# Editing a nanobody against a glutaredoxin family protein

The target is a glutaredoxin family protein from Chloroflexota, possibly one domain of it.

Target sequence: MTDADGVVEVTLYERAGCHLCEAAAARLEALAVTLPMRLERVDIESDEDLHRRFLVEIPVVAVGGMVVTREPVDLEAVRAAVLAARG

Starting nanobody, numbered sequentially rather than by an antibody scheme: QVQLAETGGGLVQPGGARTLSCAASESIFRFATMGWYRQAPGKPRELVAEILPTGTTYYGDSLKGRFTISRDNAANTVNLQMNNLAPEDTALYYCNALRLTRRTAADYWGQGTQVTVSS

Predicted starting complex, target first:
Amino acid sequence: MTDADGVVEVTLYERAGCHLCEAAAARLEALAVTLPMRLERVDIESDEDLHRRFLVEIPVVAVGGMVVTREPVDLEAVRAAVLAARG
Amino acid sequence: QVQLAETGGGLVQPGGARTLSCAASESIFRFATMGWYRQAPGKPRELVAEILPTGTTYYGDSLKGRFTISRDNAANTVNLQMNNLAPEDTALYYCNALRLTRRTAADYWGQGTQVTVSS
Repeated sequence: MTDADGVVEVTLYERAGCHLCEAAAARLEALAVTLPMRLERVDIESDEDLHRRFLVEIPVVAVGGMVVTREPVDLEAVRAAVLAARG
Repeated sequence: QVQLAETGGGLVQPGGARTLSCAASESIFRFATMGWYRQAPGKPRELVAEILPTGTTYYGDSLKGRFTISRDNAANTVNLQMNNLAPEDTALYYCNALRLTRRTAADYWGQGTQVTVSS
């Protein structure tokens, strides 16, 4: 989803204590340096539906309301999705 | 209201093959992660296969490479090809569509189609 500034929201679904999620977050923050994106980190324990759906799948990355990758996190898929969401 | 419709279930001999199909409305299918889950009596529902809008696939660990998921975006359908079926594959198979809304997830489920592998 794109906010009012044209910046694409990229969502990482994660849980505390998830080492793969921490690695994914670091890689996504690095990607954000070169792309018009904002990383939102969502703890799946904050919502019963997210927890049920994603508990065994995290880390999960979504762009524009669509899951675009999960472990192993494919940064090229994220980059492509961010660029597609801008136009 | 029913927004996903599974077909293709039935009785199958051990070692046999079967293709399940799921039709969805475009409004659900377009941005959804589509998937197949199964539930055998007395067991929890488990992931069989999942396919992202991008076409990337994921499979449950218990399938030993015997199942293949595919999606036909023009027809708004997702298919599960099942090969070398065994009695352990007997279950109610559900089509699933995952849509993300804000900070939550919405799952849409079909009514399920029974696959029975008999000796």

Every structure and binding outcome here comes from prediction, and none has been measured.

## CDR3 against the target's strands and helix

Q: Is R102K/R103Y, in the binder's CDR3, likely to harm binding?

A: No, it is likely beneficial, and both edits are carried forward. R102 only grazes the target's Y13, whereas K102 hydrogen-bonds to it through the backbone, forms salt bridges with the target's E9 and E40, and packs against E40. Position 103 trades its salt bridge to E40 for a tyrosine hydrogen bond and packing on the target's V42, while the binder's L100 leaves the target's G65. The pair seems to suit these acidic strands, though this design cannot separate their contributions.

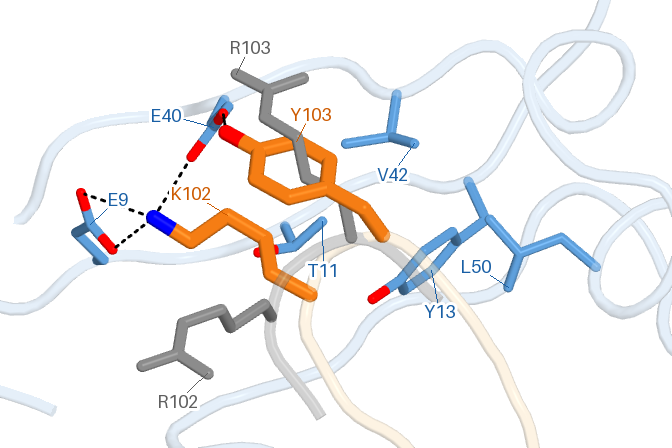
R102K/R103Y near the target's E9, Y13, E40 and V42, with old side chains gray, new ones orange and target residues blue. Dashes in these pictures mark polar contacts in a single prediction; only those that persist from model to model count as bonds in the text.

Q: If we swap in L98A, also in CDR3, does the binder hold the target any differently?

A: Yes, its predicted hold weakens, so leucine stays. L98 packs on the target's helical R53 and F54, but alanine reaches only R53. The binder's L100 regains the target's G65, while its F31 loses the target's M66. Leaving the F54 ring less covered is a plausible cost.

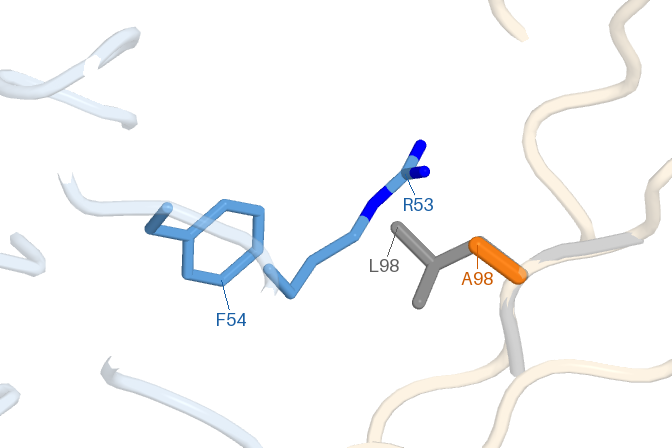
L98A beside the target's R53 and F54.

## The M66–R70 strand and the nearby helix

Q: Should we prioritize P53A, in CDR2, when choosing which binders to make?

A: Yes, predicted binding rises, and this becomes the best design so far. Proline and alanine both pack on the target's M66, so the contacts do not explain the gain. Removing proline's ring may let the loop settle more comfortably.

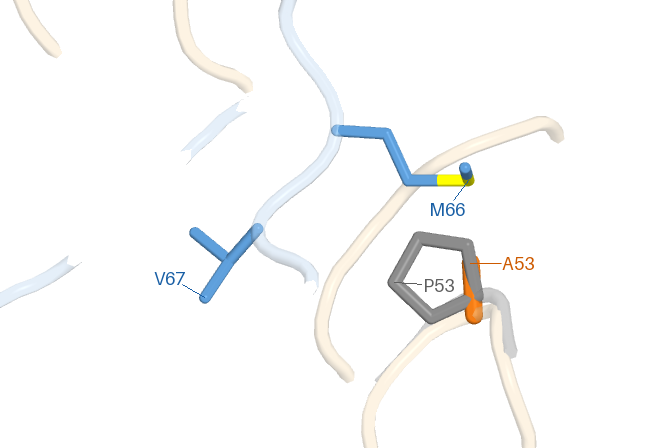
P53A beside the target's M66 and V67.

Q: Next door is L52I: good idea or bad idea for binding?

A: A bad idea by the prediction, as binding drops and leucine is kept. Both side chains pack on the target's V67 and V68, but with isoleucine the binder's T54 loses its contact with V68. Branching closer to the backbone may shift how CDR2 lies along this strand.

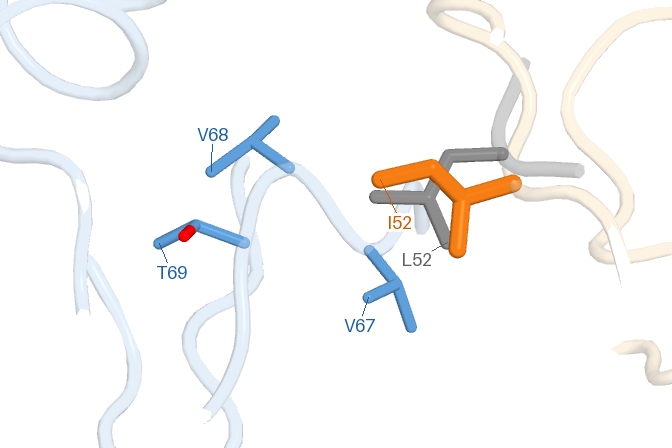
L52I against the target's V67, V68 and T69.

Q: Tighter or looser binding after A105K in CDR3?

A: Much looser in the model, so alanine remains. A105 just brushes the target's D47, D49 and L50, and lysine packs on D49 and L50 without forming a salt bridge. The binder's L100 gains a backbone hydrogen bond to the target's G65, but its Y103 loses the target's E40 and V42, and its T104 loses a hydrogen bond to D47. The long side chain appears to push its neighbors out of place.

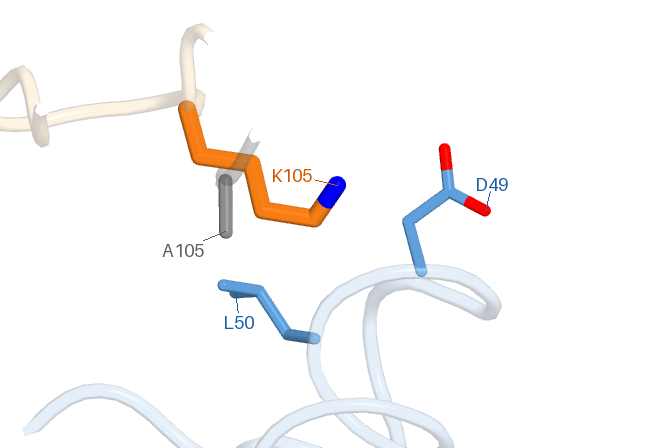
A105K beside the target's D49 and L50.

Q: Is F31Y/L52Q, spanning CDR1 and CDR2, likely to harm binding?

A: Yes, it is likely very harmful, and neither edit is kept. Before the change, F31 packs on the target's M66 and L52 on its V67 and V68. Afterward the model cannot place the binder reliably, so there are no new contacts to read. Both edits bring polar groups to a hydrophobic stretch, and either or both could be responsible.

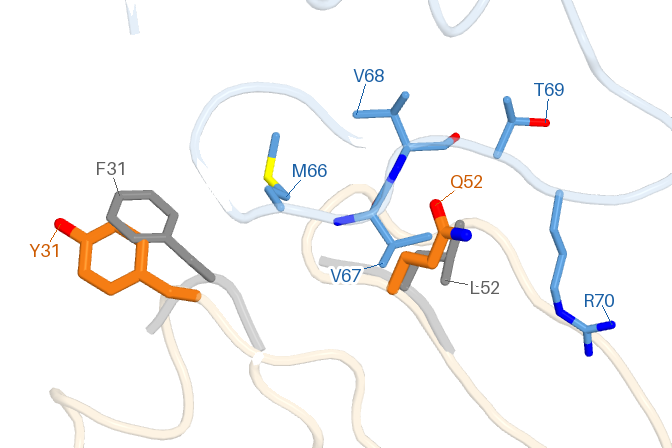
F31Y/L52Q laid onto the earlier design's pose, near the target's M66 through R70.

Q: If we swap in F29S, in CDR1, does the binder's hold change?

A: Yes, it is predicted to hold on better, giving a new best design so far. F29 has no consistent contact with the target, and serine only skims the target's M66. Elsewhere, the binder's T33 gains a hydrogen bond to the target's R53 and packing on V67, while the binder's L52 lets go of V68. The benefit looks indirect, perhaps because CDR1 rearranges without the bulky ring.

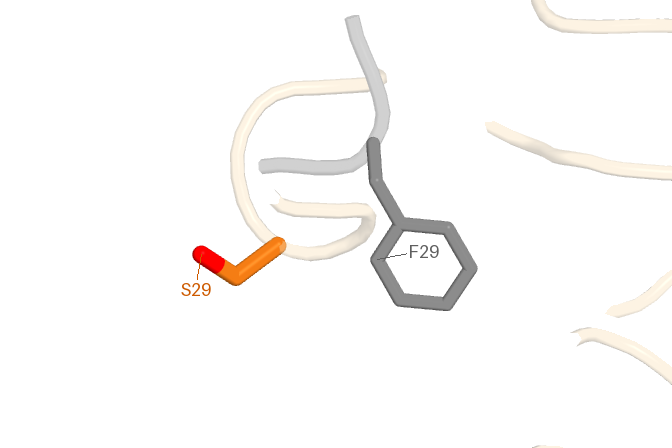
F29S, with the old binder laid onto the new pose and no target residue close enough to be drawn.

## Around the target's D47–F54

Q: Should we prioritize L98Q in CDR3?

A: No, predicted binding falls sharply, and we set it aside. Glutamine packs on the target's R53 and F54 just as leucine does, but the binder's D107 loses its salt bridge to R53. New contacts from the binder's Y37 to R53 and from its L100 to the target's G65 do not compensate. Taken with L98A, this suggests that the site needs both reach and a nonpolar surface.

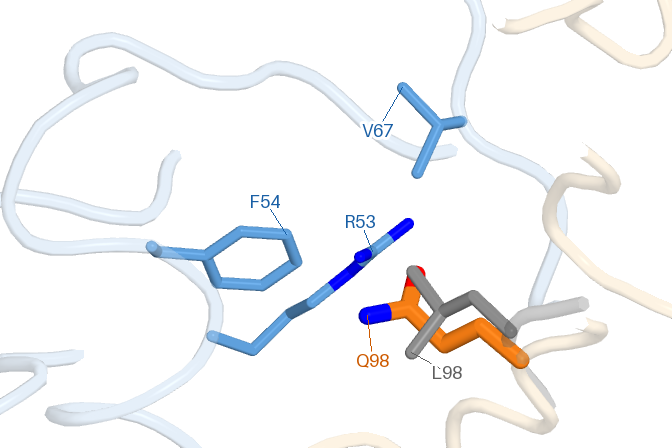
L98Q near the target's R53, F54 and V67.

Q: T104W, farther along CDR3: good idea or bad idea?

A: Bad idea, since modelled binding drops; threonine stays. T104 hydrogen-bonds to D47 in a target loop, whereas tryptophan only grazes D47 and the target's L50. The large ring apparently finds too little packing to replace the small hydroxyl's bond.

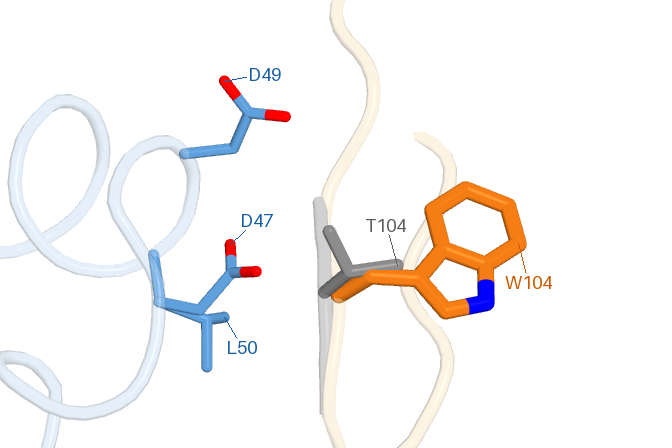
T104W near the target's D47, D49 and L50.

Q: Tighter or looser after T33L in CDR1?

A: Far looser, the prediction says, so we retain threonine. Leucine still packs on the target's V67, and the binder's L52 picks up the target's T69. But leucine has no hydroxyl, and the hydrogen bond to the target's R53 disappears. Threonine probably fits because it can serve a polar neighbor and a nonpolar one at once.

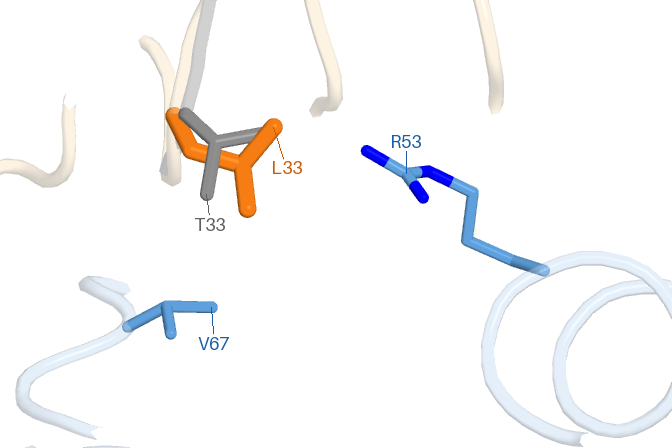
T33L beside the target's R53 and V67.

Q: Is L98P, back in CDR3, likely to harm binding?

A: Yes, severe harm is likely, and it is discarded. Where leucine rests on the target's R53 and F54, the proline design yields no trustworthy bound arrangement. Proline has less reach and restricts the backbone, so it may disturb both the packing and the base of the loop.

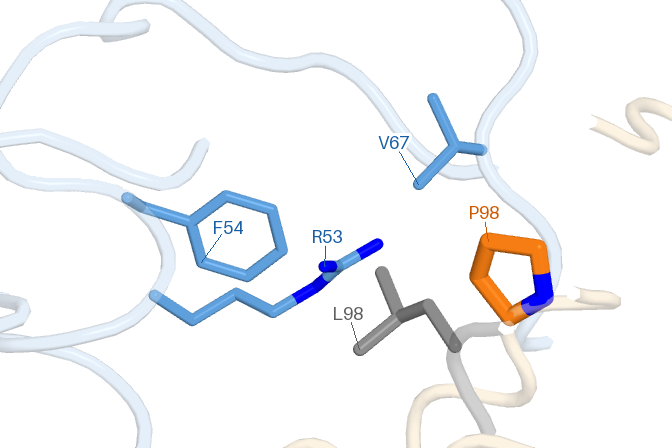
L98P near the target's R53, F54 and V67.

Q: If we swap in K102T/A105I, both in CDR3, does the binder hold on any differently?

A: Yes, it loses much of its predicted hold, and neither edit goes forward. T102 keeps the backbone hydrogen bond to the target's Y13 but gives up lysine's salt bridges to E9 and E40 and its packing on E40. Position 105 moves from the target's L50 to D49 and R53, and the binder's T104 loses its bond to D47. That bond also breaks with A105K, hinting at crowding, but the lost charge could matter as much.

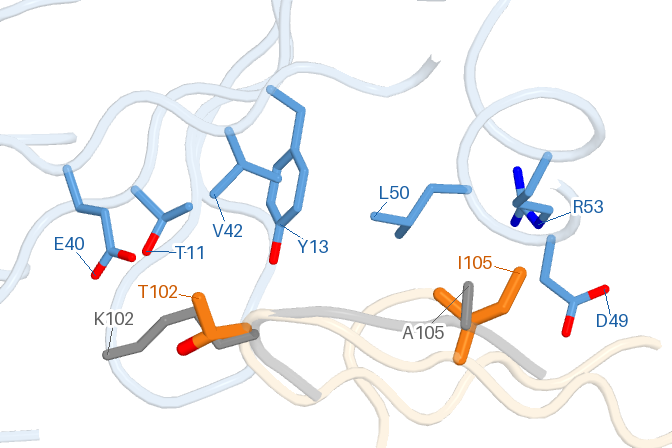
K102T/A105I near the target's Y13, E40, D49, L50 and R53.

## The CDRs across the target's face

Q: Should we prioritize L52F in CDR2?

A: No, computed binding falls, so leucine keeps its place. In the best design so far, L52 packs on the target's V67 alone, while phenylalanine spreads over V67, V68, T69 and R70. The wider contact does not explain the decline. As with L52I, shape may matter more than simply being hydrophobic.

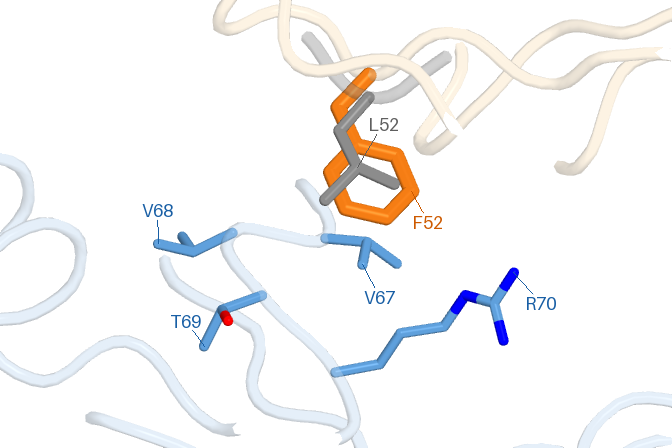
L52F along the target's V67, V68, T69 and R70.

Q: And L100F in CDR3: good idea or bad idea?

A: A very bad idea for predicted binding, and it is dropped. L100 packs on the target's aromatic Y13 and F54, but with phenylalanine the model settles on no dependable pose. A rigid, wider ring may not fit the space that leucine fills.

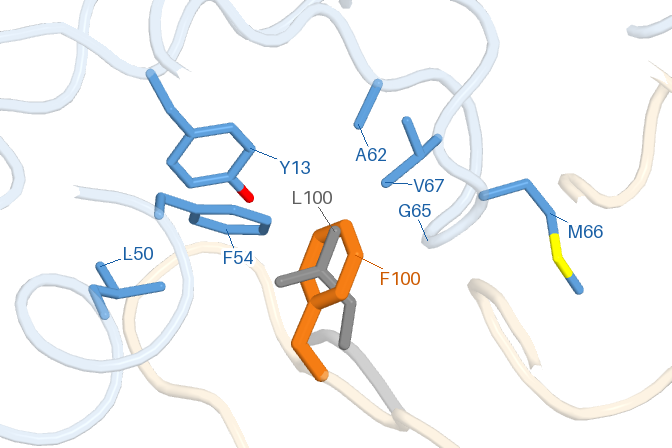
L100F among the target's Y13, L50, F54, G65 and V67.

Q: Tighter or looser after E50W in CDR2?

A: Much looser, as modelled, so glutamate stays. The binder's E50 forms salt bridges with the target's R53 and R70, despite lying near the like-charged E57. With tryptophan, the binder's position becomes too uncertain to interpret. Losing the negative charge between the arginines, adding bulk, or both could account for this.

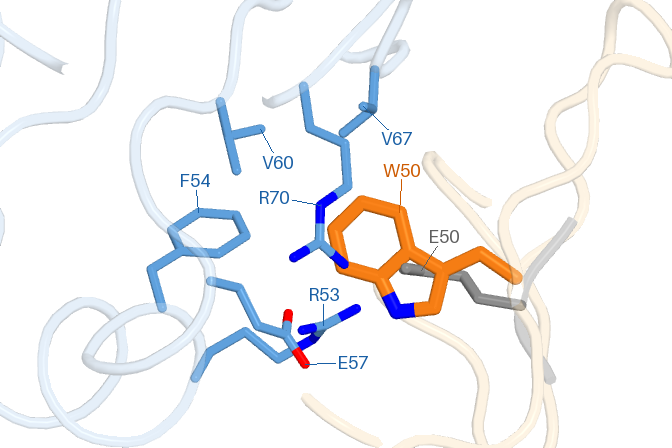
E50W near the target's R53, E57 and R70.

Q: Is Y103P, in CDR3, likely to harm binding?

A: Yes, it is likely harmful, and tyrosine is kept. Y103 hydrogen-bonds to the target's E40 and packs on V42, whereas proline merely brushes the target's D47 and L50. The binder's L100 regains the target's G65, but its T101 and K102 both lose backbone hydrogen bonds to the target's Y13. Proline seems to bend the loop away from that strand.

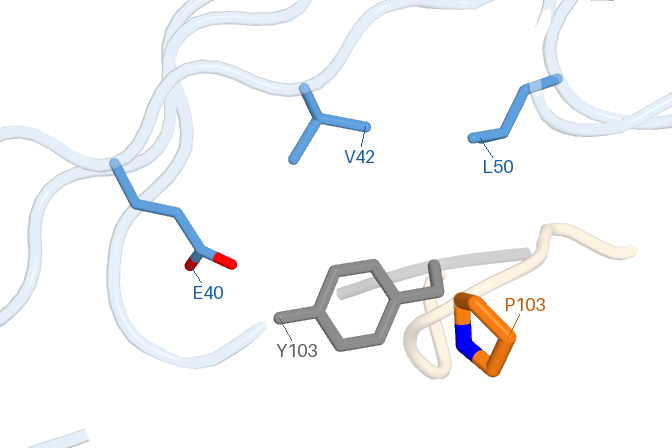
Y103P near the target's E40, V42 and L50.

Q: If we swap in R30S/Y103R, in CDR1 and CDR3, is the hold any different?

A: Not really; it is predicted to be about the same, and the best design so far stands. Position 30 scarcely meets the target's M66 with either side chain. R103 restores the starting salt bridge to the target's E40 in place of tyrosine's hydrogen bond and V42 packing. Unless R30S masks a difference, either residue serves at 103, which hints that K102 supplies the gain in the first design.

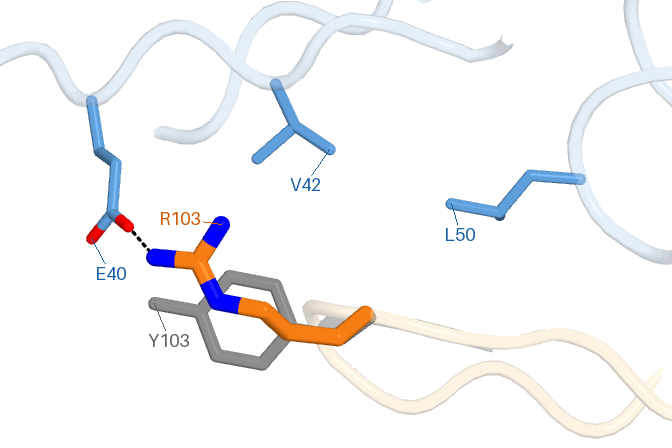
The Y103R edit near the target's E40, V42 and L50.

Q: Should we prioritize T33R in CDR1?

A: No, expected binding falls steeply, and it is not kept. Threonine's hydrogen bond to the target's R53 and packing on V67 give way to a salt bridge with the target's E57, which puts a positive charge close to R53 and R70. The binder's Y37 gains a hydrogen bond to R53, but its E50 loses the salt bridge there. Repulsion probably adds to the cost of removing threonine's hydroxyl, a loss shared with T33L.

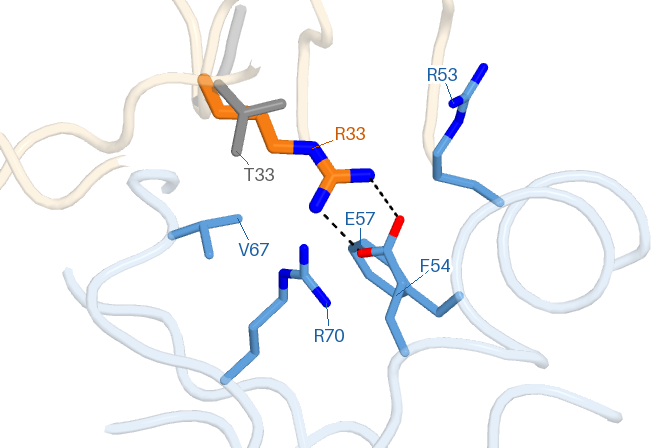
T33R among the target's R53, F54, E57, V67 and R70.

## What this target wants

The best design overall carries F29S/P53A/R102K/R103Y. It is predicted to bind far better than the start, with a confidently modelled interface.

Final sequence: QVQLAETGGGLVQPGGARTLSCAASESISRFATMGWYRQAPGKPRELVAEILATGTTYYGDSLKGRFTISRDNAANTVNLQMNNLAPEDTALYYCNALRLTKYTAADYWGQGTQVTVSS

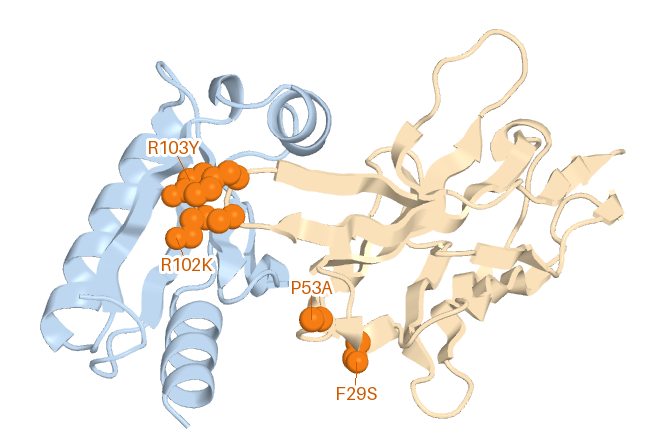
The whole final complex, with the target pale blue, the binder pale orange and side chains that differ from the start as orange spheres.

The predictions favor matching the target's charges. Its R53 and R70 pair with the binder's E50, supported by the binder's D107 and T33 at R53 and Y58 at R70. Its acidic E9 and E40 suit lysine at binder position 102, with tyrosine or apparently arginine at 103, and its D47 suits threonine at 104.

On the nonpolar surfaces, they favor leucine at binder positions 52, 98 and 100, covering the target's V67, F54 and Y13. Small residues do well at binder positions 29, 53 and 105.

They argue against aromatic bulk at binder positions 50, 52, 100 and 104, proline at 98 or 103, and a shorter or polar side chain at 98. They also disfavor lengthening 105 or replacing T33 with leucine or arginine. Added contacts are a poor guide here, especially when an edit breaks its neighbors' hydrogen bonds or salt bridges.